Engineer: The target is a bacterial acylphosphatase, with this sequence: MGEQSFVVRVWGLVQGVGFRYFTRERALQLGLRGHAYNLEDGSVEILICGPEQSVQMMLGWLERGPRTAEVTRMEYEVAPPPKGSGFHTN

The starting minibinder is: DFFERVFKKDPEFKEIYFGFLKIARRIEKVKLSKKDEKLFDEIRKIFKELNKKKKEPSKKIKKKIKKKLKKLDKIVEKKEKELNQ

Predicted starting complex, target first:
């Protein structure tokens, strides 16, 4: 069973617009664990971990984001899986 | 997080904010006119500016958002009924 874990960073209109809320909702729907954290520079850090297909679907979704957000730049790389369960926001 | 701090002392603002997010989810299922998209963007920009400037919403700002949300809610409800016909 292939599990993938990525840390993703998104820039744009991504804070104060419900991005973390909808990201958590989508991640839980896909059975993913991790987090979505607002960073001080205005970007959001997302850690996603779970089945390969679900992670790939989530990466695709994150490029666009929810209707309330505007993602202008996204970067991701392989990351250690989260230590706990669930999907958390700061 | 700034908004979470504000939510603790301003439950009205919390209700307004999450009300907006619920409407945004409904909007994904319908098609809005250009005029109605502008209304959605106006609300979104108010939240963006409050968060960017770490500014607690005044009573006047909350009233402004609520009025716009009420109008948007009626628009979305009408579009949802059209899909069910």
């Amino acid at each position: 069973m292939g599990e993938q874990s990525f840390v993703v960073r998104v820039w744009g209109l991504v804070q104060g617009v419900g991005f973390r809320y909808f990201t958590r909702e989508r991640a839980l729907q896909l059975g993913l664990r991790g987090h979505a954290y607002n960073l001080e520079d205005g970007s959001v850090e997302i850690l996603i971990c779970g089945p390969e297909q679900s992670v790939q679907m989530m990466l695709g979704w994150l490029e666009r984001g929810p209707r309330t957000a505007e993602v202008t730049r996204m970067e991701y790389e392989v990351a250690p899986p989260p230590k706990g369960s669930g999907f958390h926001t700061n | 997080d700034f908004f979470e701090r504000v939510f603790k002392k301003d439950p009205e603002f919390k209700e307004i904010y999450f009300g907006f997010l619920k409407i945004a989810r409904r909007i994904e299922k319908v098609k809005l006119s250009k005029k109605d998209e502008k209304l959605f963007d106006e609300i979104r920009k108010i939240f963006k500016e409050l968060n960017k400037k770490k500014k607690e919403p005044s009573k006047k700002i909350k009233k402004k958002i609520k009025k716009k949300l009420k109008k948007l809610d009626k628009i979305v409800e009408k579009k949802e009924k059209e899909l069910n016909q």

Where does it sit?

Analyst: Mainly against two target loops, Q15 to G18 and G65 to A69, and a helix bearing R20, Y21, F22 and E25, with strand residues L13 and E70 alongside. All structures here are predictions, and every outcome is computed from them rather than measured.

Engineer: What does I27E do in the binder's second helix?

Analyst: It ranks about the same, so the parent sequence stays. Glutamate lies against target R67, as isoleucine does, and adds a salt bridge to it, without a net benefit.

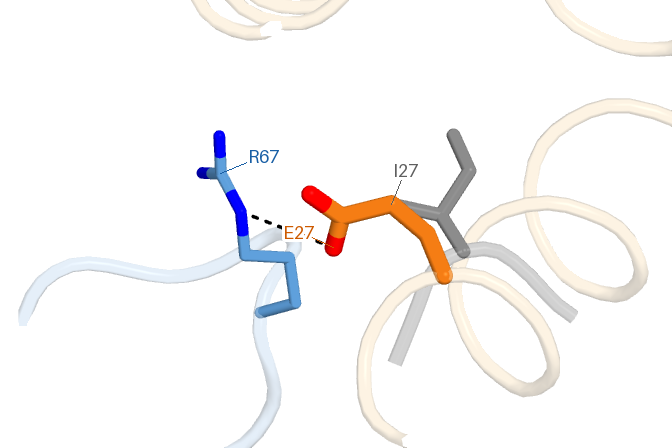
Binder edit I27E beside target R67, with the old side chain gray, the new one orange and target residues blue. In every panel, a dashed line is a polar contact in that particular model; the discussion ignores those that don't recur across predictions.

Engineer: What about E28K in that helix, with N51M in the third?

Analyst: The mutant ranks far worse. In the parent sequence, E28 hydrogen-bonds to target R67's backbone and N51 rests on target G16. The mutant has no reliable placement. Lysine may repel R67, but either edit could be responsible.

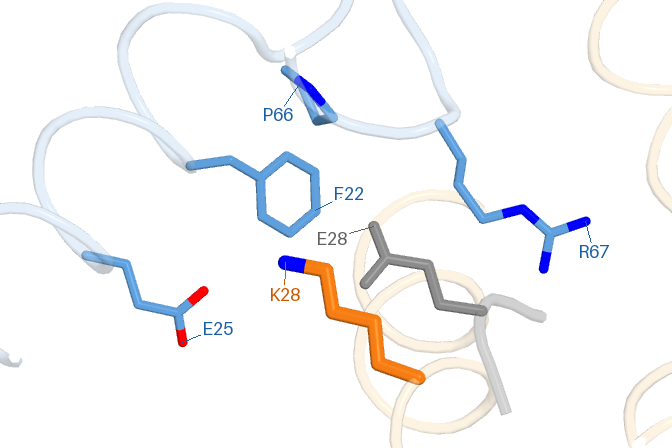
E28K with target F22, E25, P66 and R67.

Engineer: And R25K, in the second helix?

Analyst: Predicted binding is essentially unchanged. Lysine preserves the packing on target F22 and the salt bridge to target E25, but loses arginine's hydrogen bond to target Y21, which therefore seems dispensable. The arginine stays.

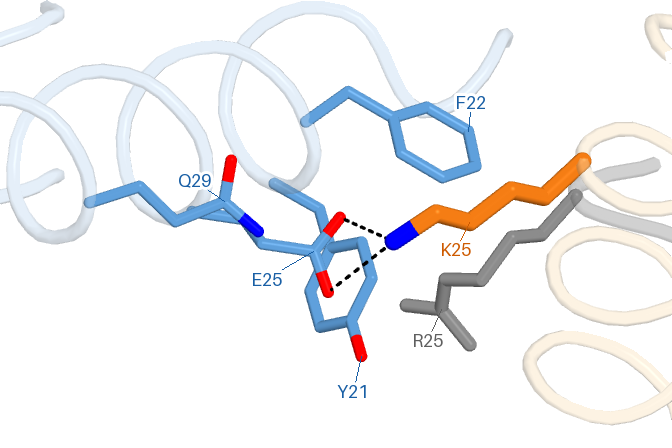
R25K with target Y21, F22 and E25.

Engineer: How does L21I fare, one turn earlier?

Analyst: Predicted affinity falls sharply. Leucine nestles against target G18, Y21 and F22, whereas the isoleucine mutant cannot be placed with confidence. Both are hydrophobic, so shape probably matters: isoleucine branches nearer the backbone and also suits a helix less well.

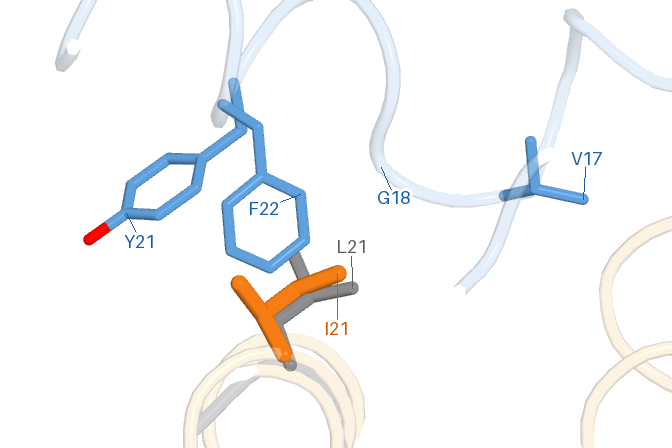
L21I with target V17, G18, Y21 and F22.

Engineer: Take F20E and R25Y in the second helix, with F40Y in the third.

Analyst: The combination is computed to be strongly unfavorable, and its position on the target is uncertain. It replaces the ring covering target T68 with a charge, removes the salt-bridge partner of target E25, and adds a hydroxyl where F40 meets target R67 and T68. Their separate effects are unknown.

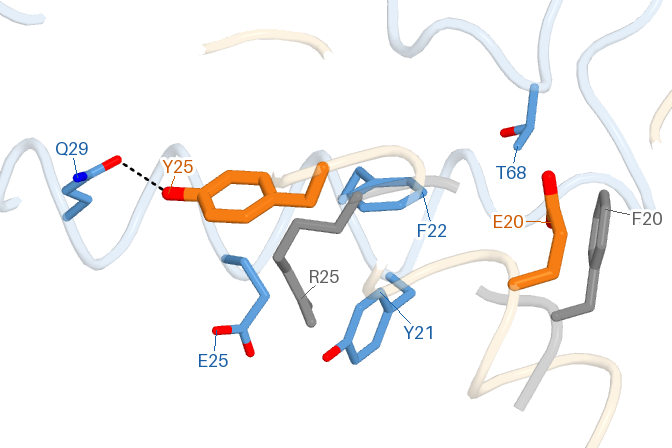
R25Y and F20E with target Y21, F22, E25 and T68.

Engineer: What of Y17F with I27L, both in the second helix?

Analyst: This mutant ranks better and becomes the parent sequence. Tyrosine's hydrogen bond to target G18's backbone gives way to phenylalanine packing on G16 and G18. Glycines leave the backbone exposed, which may suit a flat ring. L27 still touches target R67, while binder E28 loses its hold there. Neither edit can take sole credit.

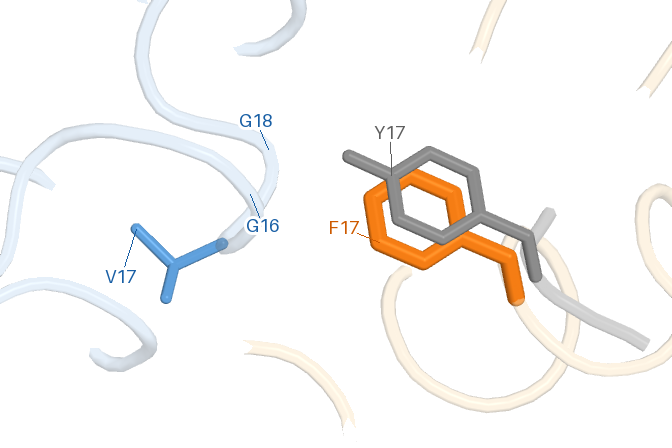
Y17F with target G16, V17 and G18.

Engineer: Now R5D in the first helix, with F40L and E49N in the third?

Analyst: Predicted binding is improved, and all three carry forward. Positions 5 and 49 have no lasting target contact before or after. F40 lies on target R67 and T68, while the smaller leucine only grazes R67. Binder A24 gains contact with target F22, but other contacts disappear, so the cause is unclear.

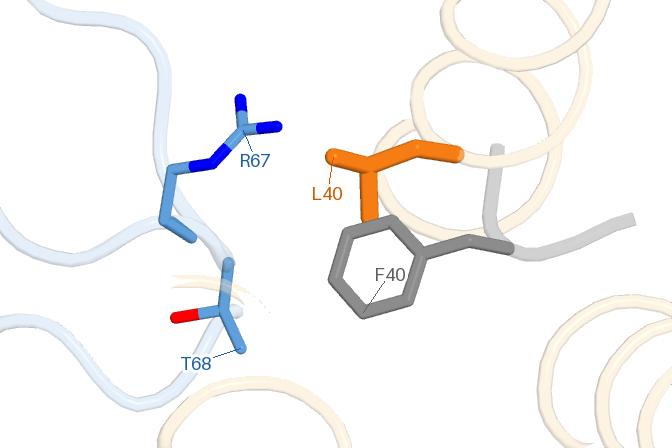
F40L with target R67 and T68.

Engineer: How about F20W, L21Y and L27V along the second helix?

Analyst: Predicted affinity is much lower, and no dependable arrangement emerges. The original residues cover target T68, Y21, F22 and R67. Larger rings may crowd that surface, and tyrosine could disturb the same leucine fit as isoleucine, though no edit is isolated.

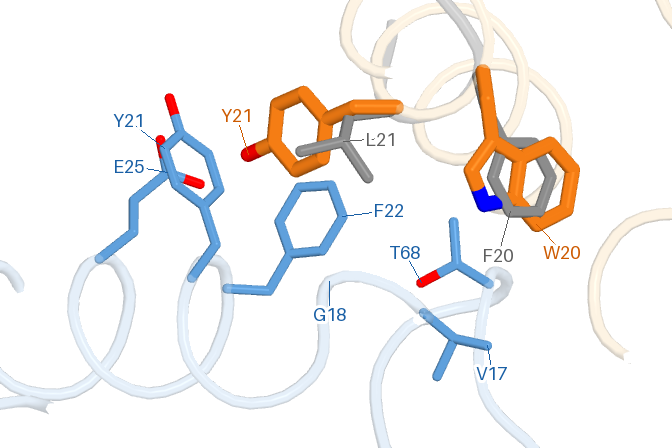
L21Y and F20W laid onto the earlier design's pose, with target G18, Y21, F22 and T68.

Engineer: And R25N and E28W in that helix, plus K45M in the third?

Analyst: They rank far worse, leaving the binding mode unresolved. Asparagine cannot replace R25's salt bridge to target E25, a plausible cost. But tryptophan also adds bulk where E28 skims target P66 and R67, and methionine replaces a lysine resting on target L13.

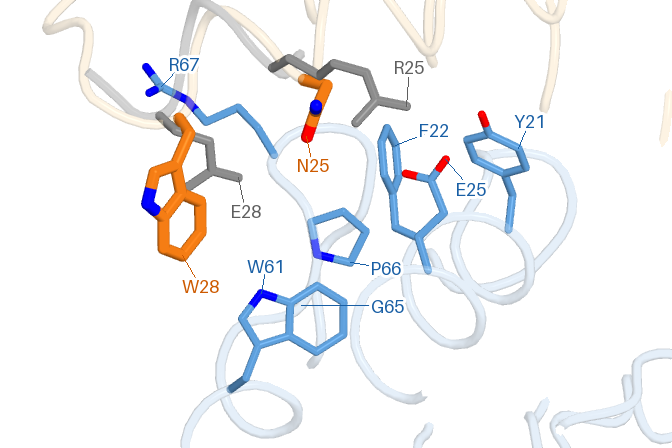
R25N and E28W with target F22, E25, P66 and R67.

Engineer: What happens with E37Q and L40P in the third helix?

Analyst: Predicted binding is greatly reduced, with no trustworthy fit. Glutamine removes the charge that pairs E37 with target R67. L40 hardly reaches R67, but proline there may distort the helix. Either could account for the loss.

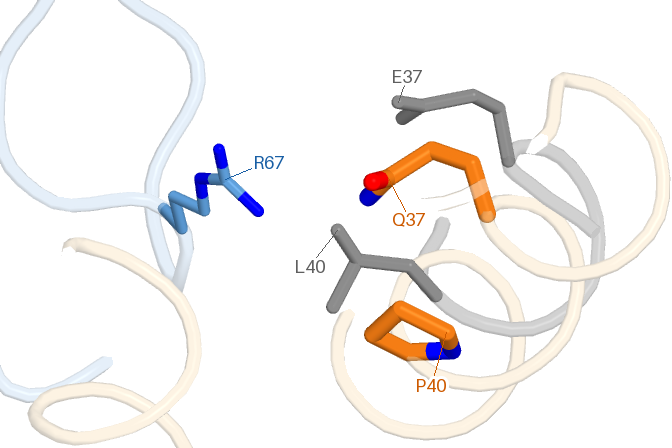
E37Q and L40P beside target R67.

Engineer: What does V6F do in the first helix?

Analyst: It ranks about level and is not kept. Neither side chain steadily reaches the target, although binder N51 picks up a contact with target Q15.

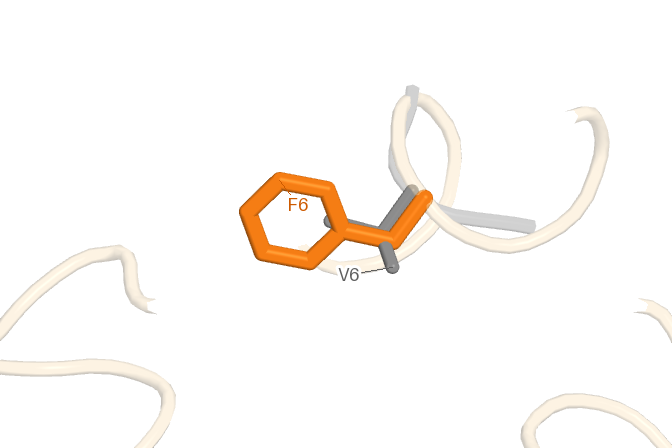
V6F, with no target residue close enough to draw.

Engineer: And F3R in the first helix, with L27E in the second?

Analyst: Predicted affinity drops steeply. F3 rests on target G16, whereas arginine finds no stable contact. E27 again forms a salt bridge to target R67. Since glutamate there is neutral in the starting design, suspicion falls on losing the F3 ring, though the background differs.

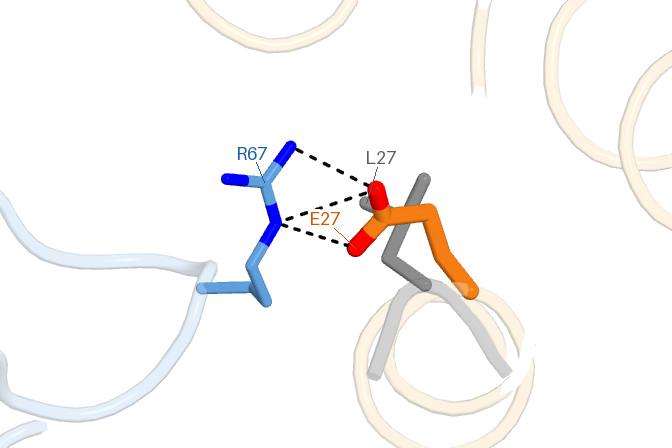
L27E beside target R67.

Engineer: What about K48A, in the third helix?

Analyst: It ranks far better and joins the parent sequence. Lysine hydrogen-bonds to target G12's backbone and leans on L13; alanine only brushes L13 and Q15 to V17. Lost contacts don't explain the gain, but a short, helix-friendly side chain may settle more easily beside this loop than a long, charged one.

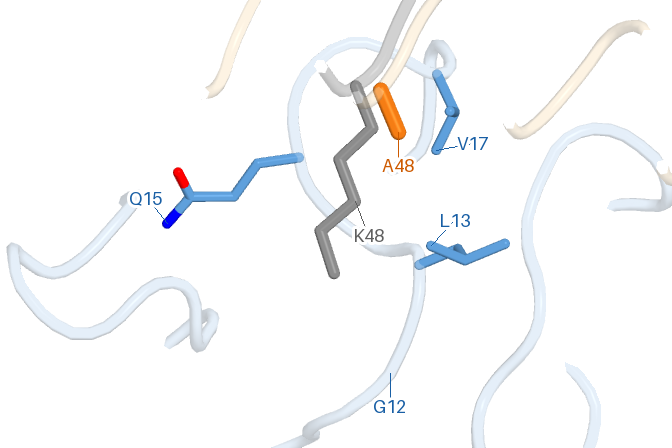
K48A with target G12, L13, Q15 and V17.

Engineer: And R44A, one turn earlier?

Analyst: Predicted affinity is lower, so R44 stays. Arginine stretches across target L13, T68 and A69 and hydrogen-bonds to the backbone of R67 and A69. Alanine makes only glancing contact. Those interactions apparently outweigh having a positive charge near R67.

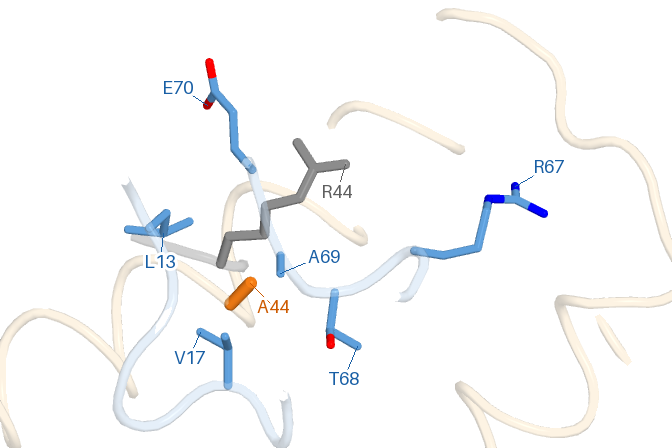
R44A with target L13, R67, T68 and A69.

Engineer: How does V6F fare on the current parent sequence?

Analyst: Predicted binding is again about unchanged, and valine remains. Position 6 still has no steady partner, and new packing of binder D1 on target R20 brings no evident advantage.

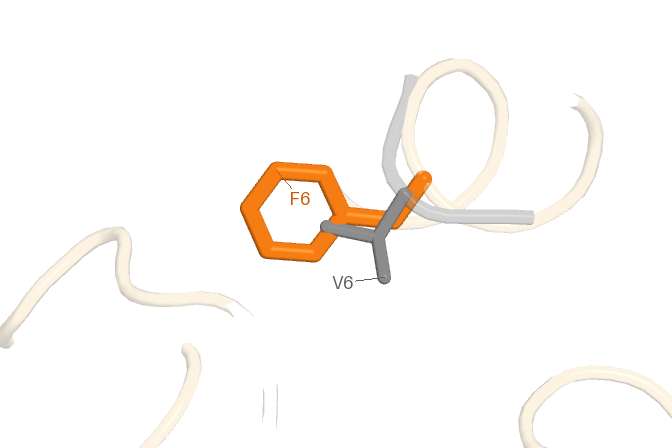
V6F, with no target residue within drawing range.

Engineer: What about A24G, in the second helix?

Analyst: It is computed to be favorable and is kept. Alanine touches target F22, while glycine lies lightly by R67 and T68. Binder F17 regains target G16, and L21 regains G18. Removing the methyl may let the helix seat better, despite glycine's usual cost to helix stability.

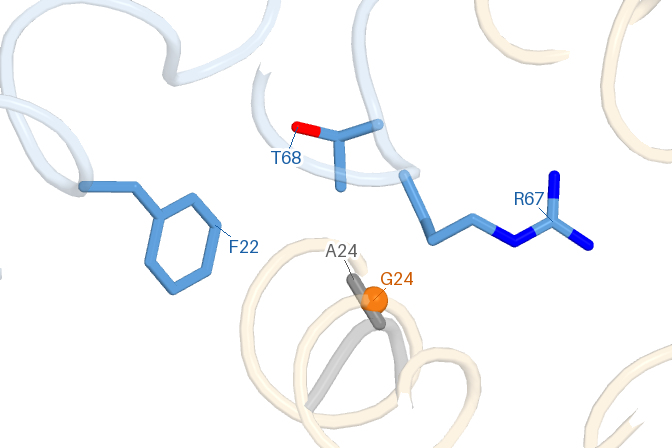
A24G with target F22, R67 and T68.

Engineer: Which design is best overall?

Analyst: The one carrying R5D, Y17F, A24G, I27L, F40L, K48A and E49N. It ranks far better than the start, with a confidently predicted interface. Its sequence is: DFFEDVFKKDPEFKEIFFGFLKIGRRLEKVKLSKKDEKLLDEIRKIFANLNKKKKEPSKKIKKKIKKKLKKLDKIVEKKEKELNQ

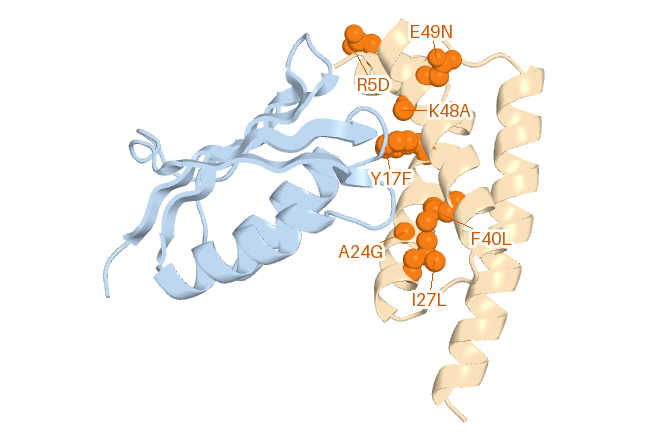
The final complex, with the target pale blue, the binder pale orange and side chains differing from the start as orange spheres.

Engineer: So what does this target want from a binder?

Analyst: The predictions favor leucine at binder position 21, against target G18, Y21, F22 and T68, and arginine at 44, reaching the backbone of target R67 and A69. They favor little bulk at 24 and 48, and either arginine or lysine at 25, facing target E25.

With less certainty, they support phenylalanines at binder positions 3 and 17 on the target's G16 loop, at 18 on Y21 and at 20 on T68. Acidic binder residues D1 and E37 pair with target R20 and R67, though another salt bridge from position 27 adds no predicted affinity.

Avoid isoleucine at 21 and alanine at 44. On the weaker evidence of combined edits, also avoid larger rings at 20 and 21, losing the ring at 3 or the charge at 25, and proline in the third helix.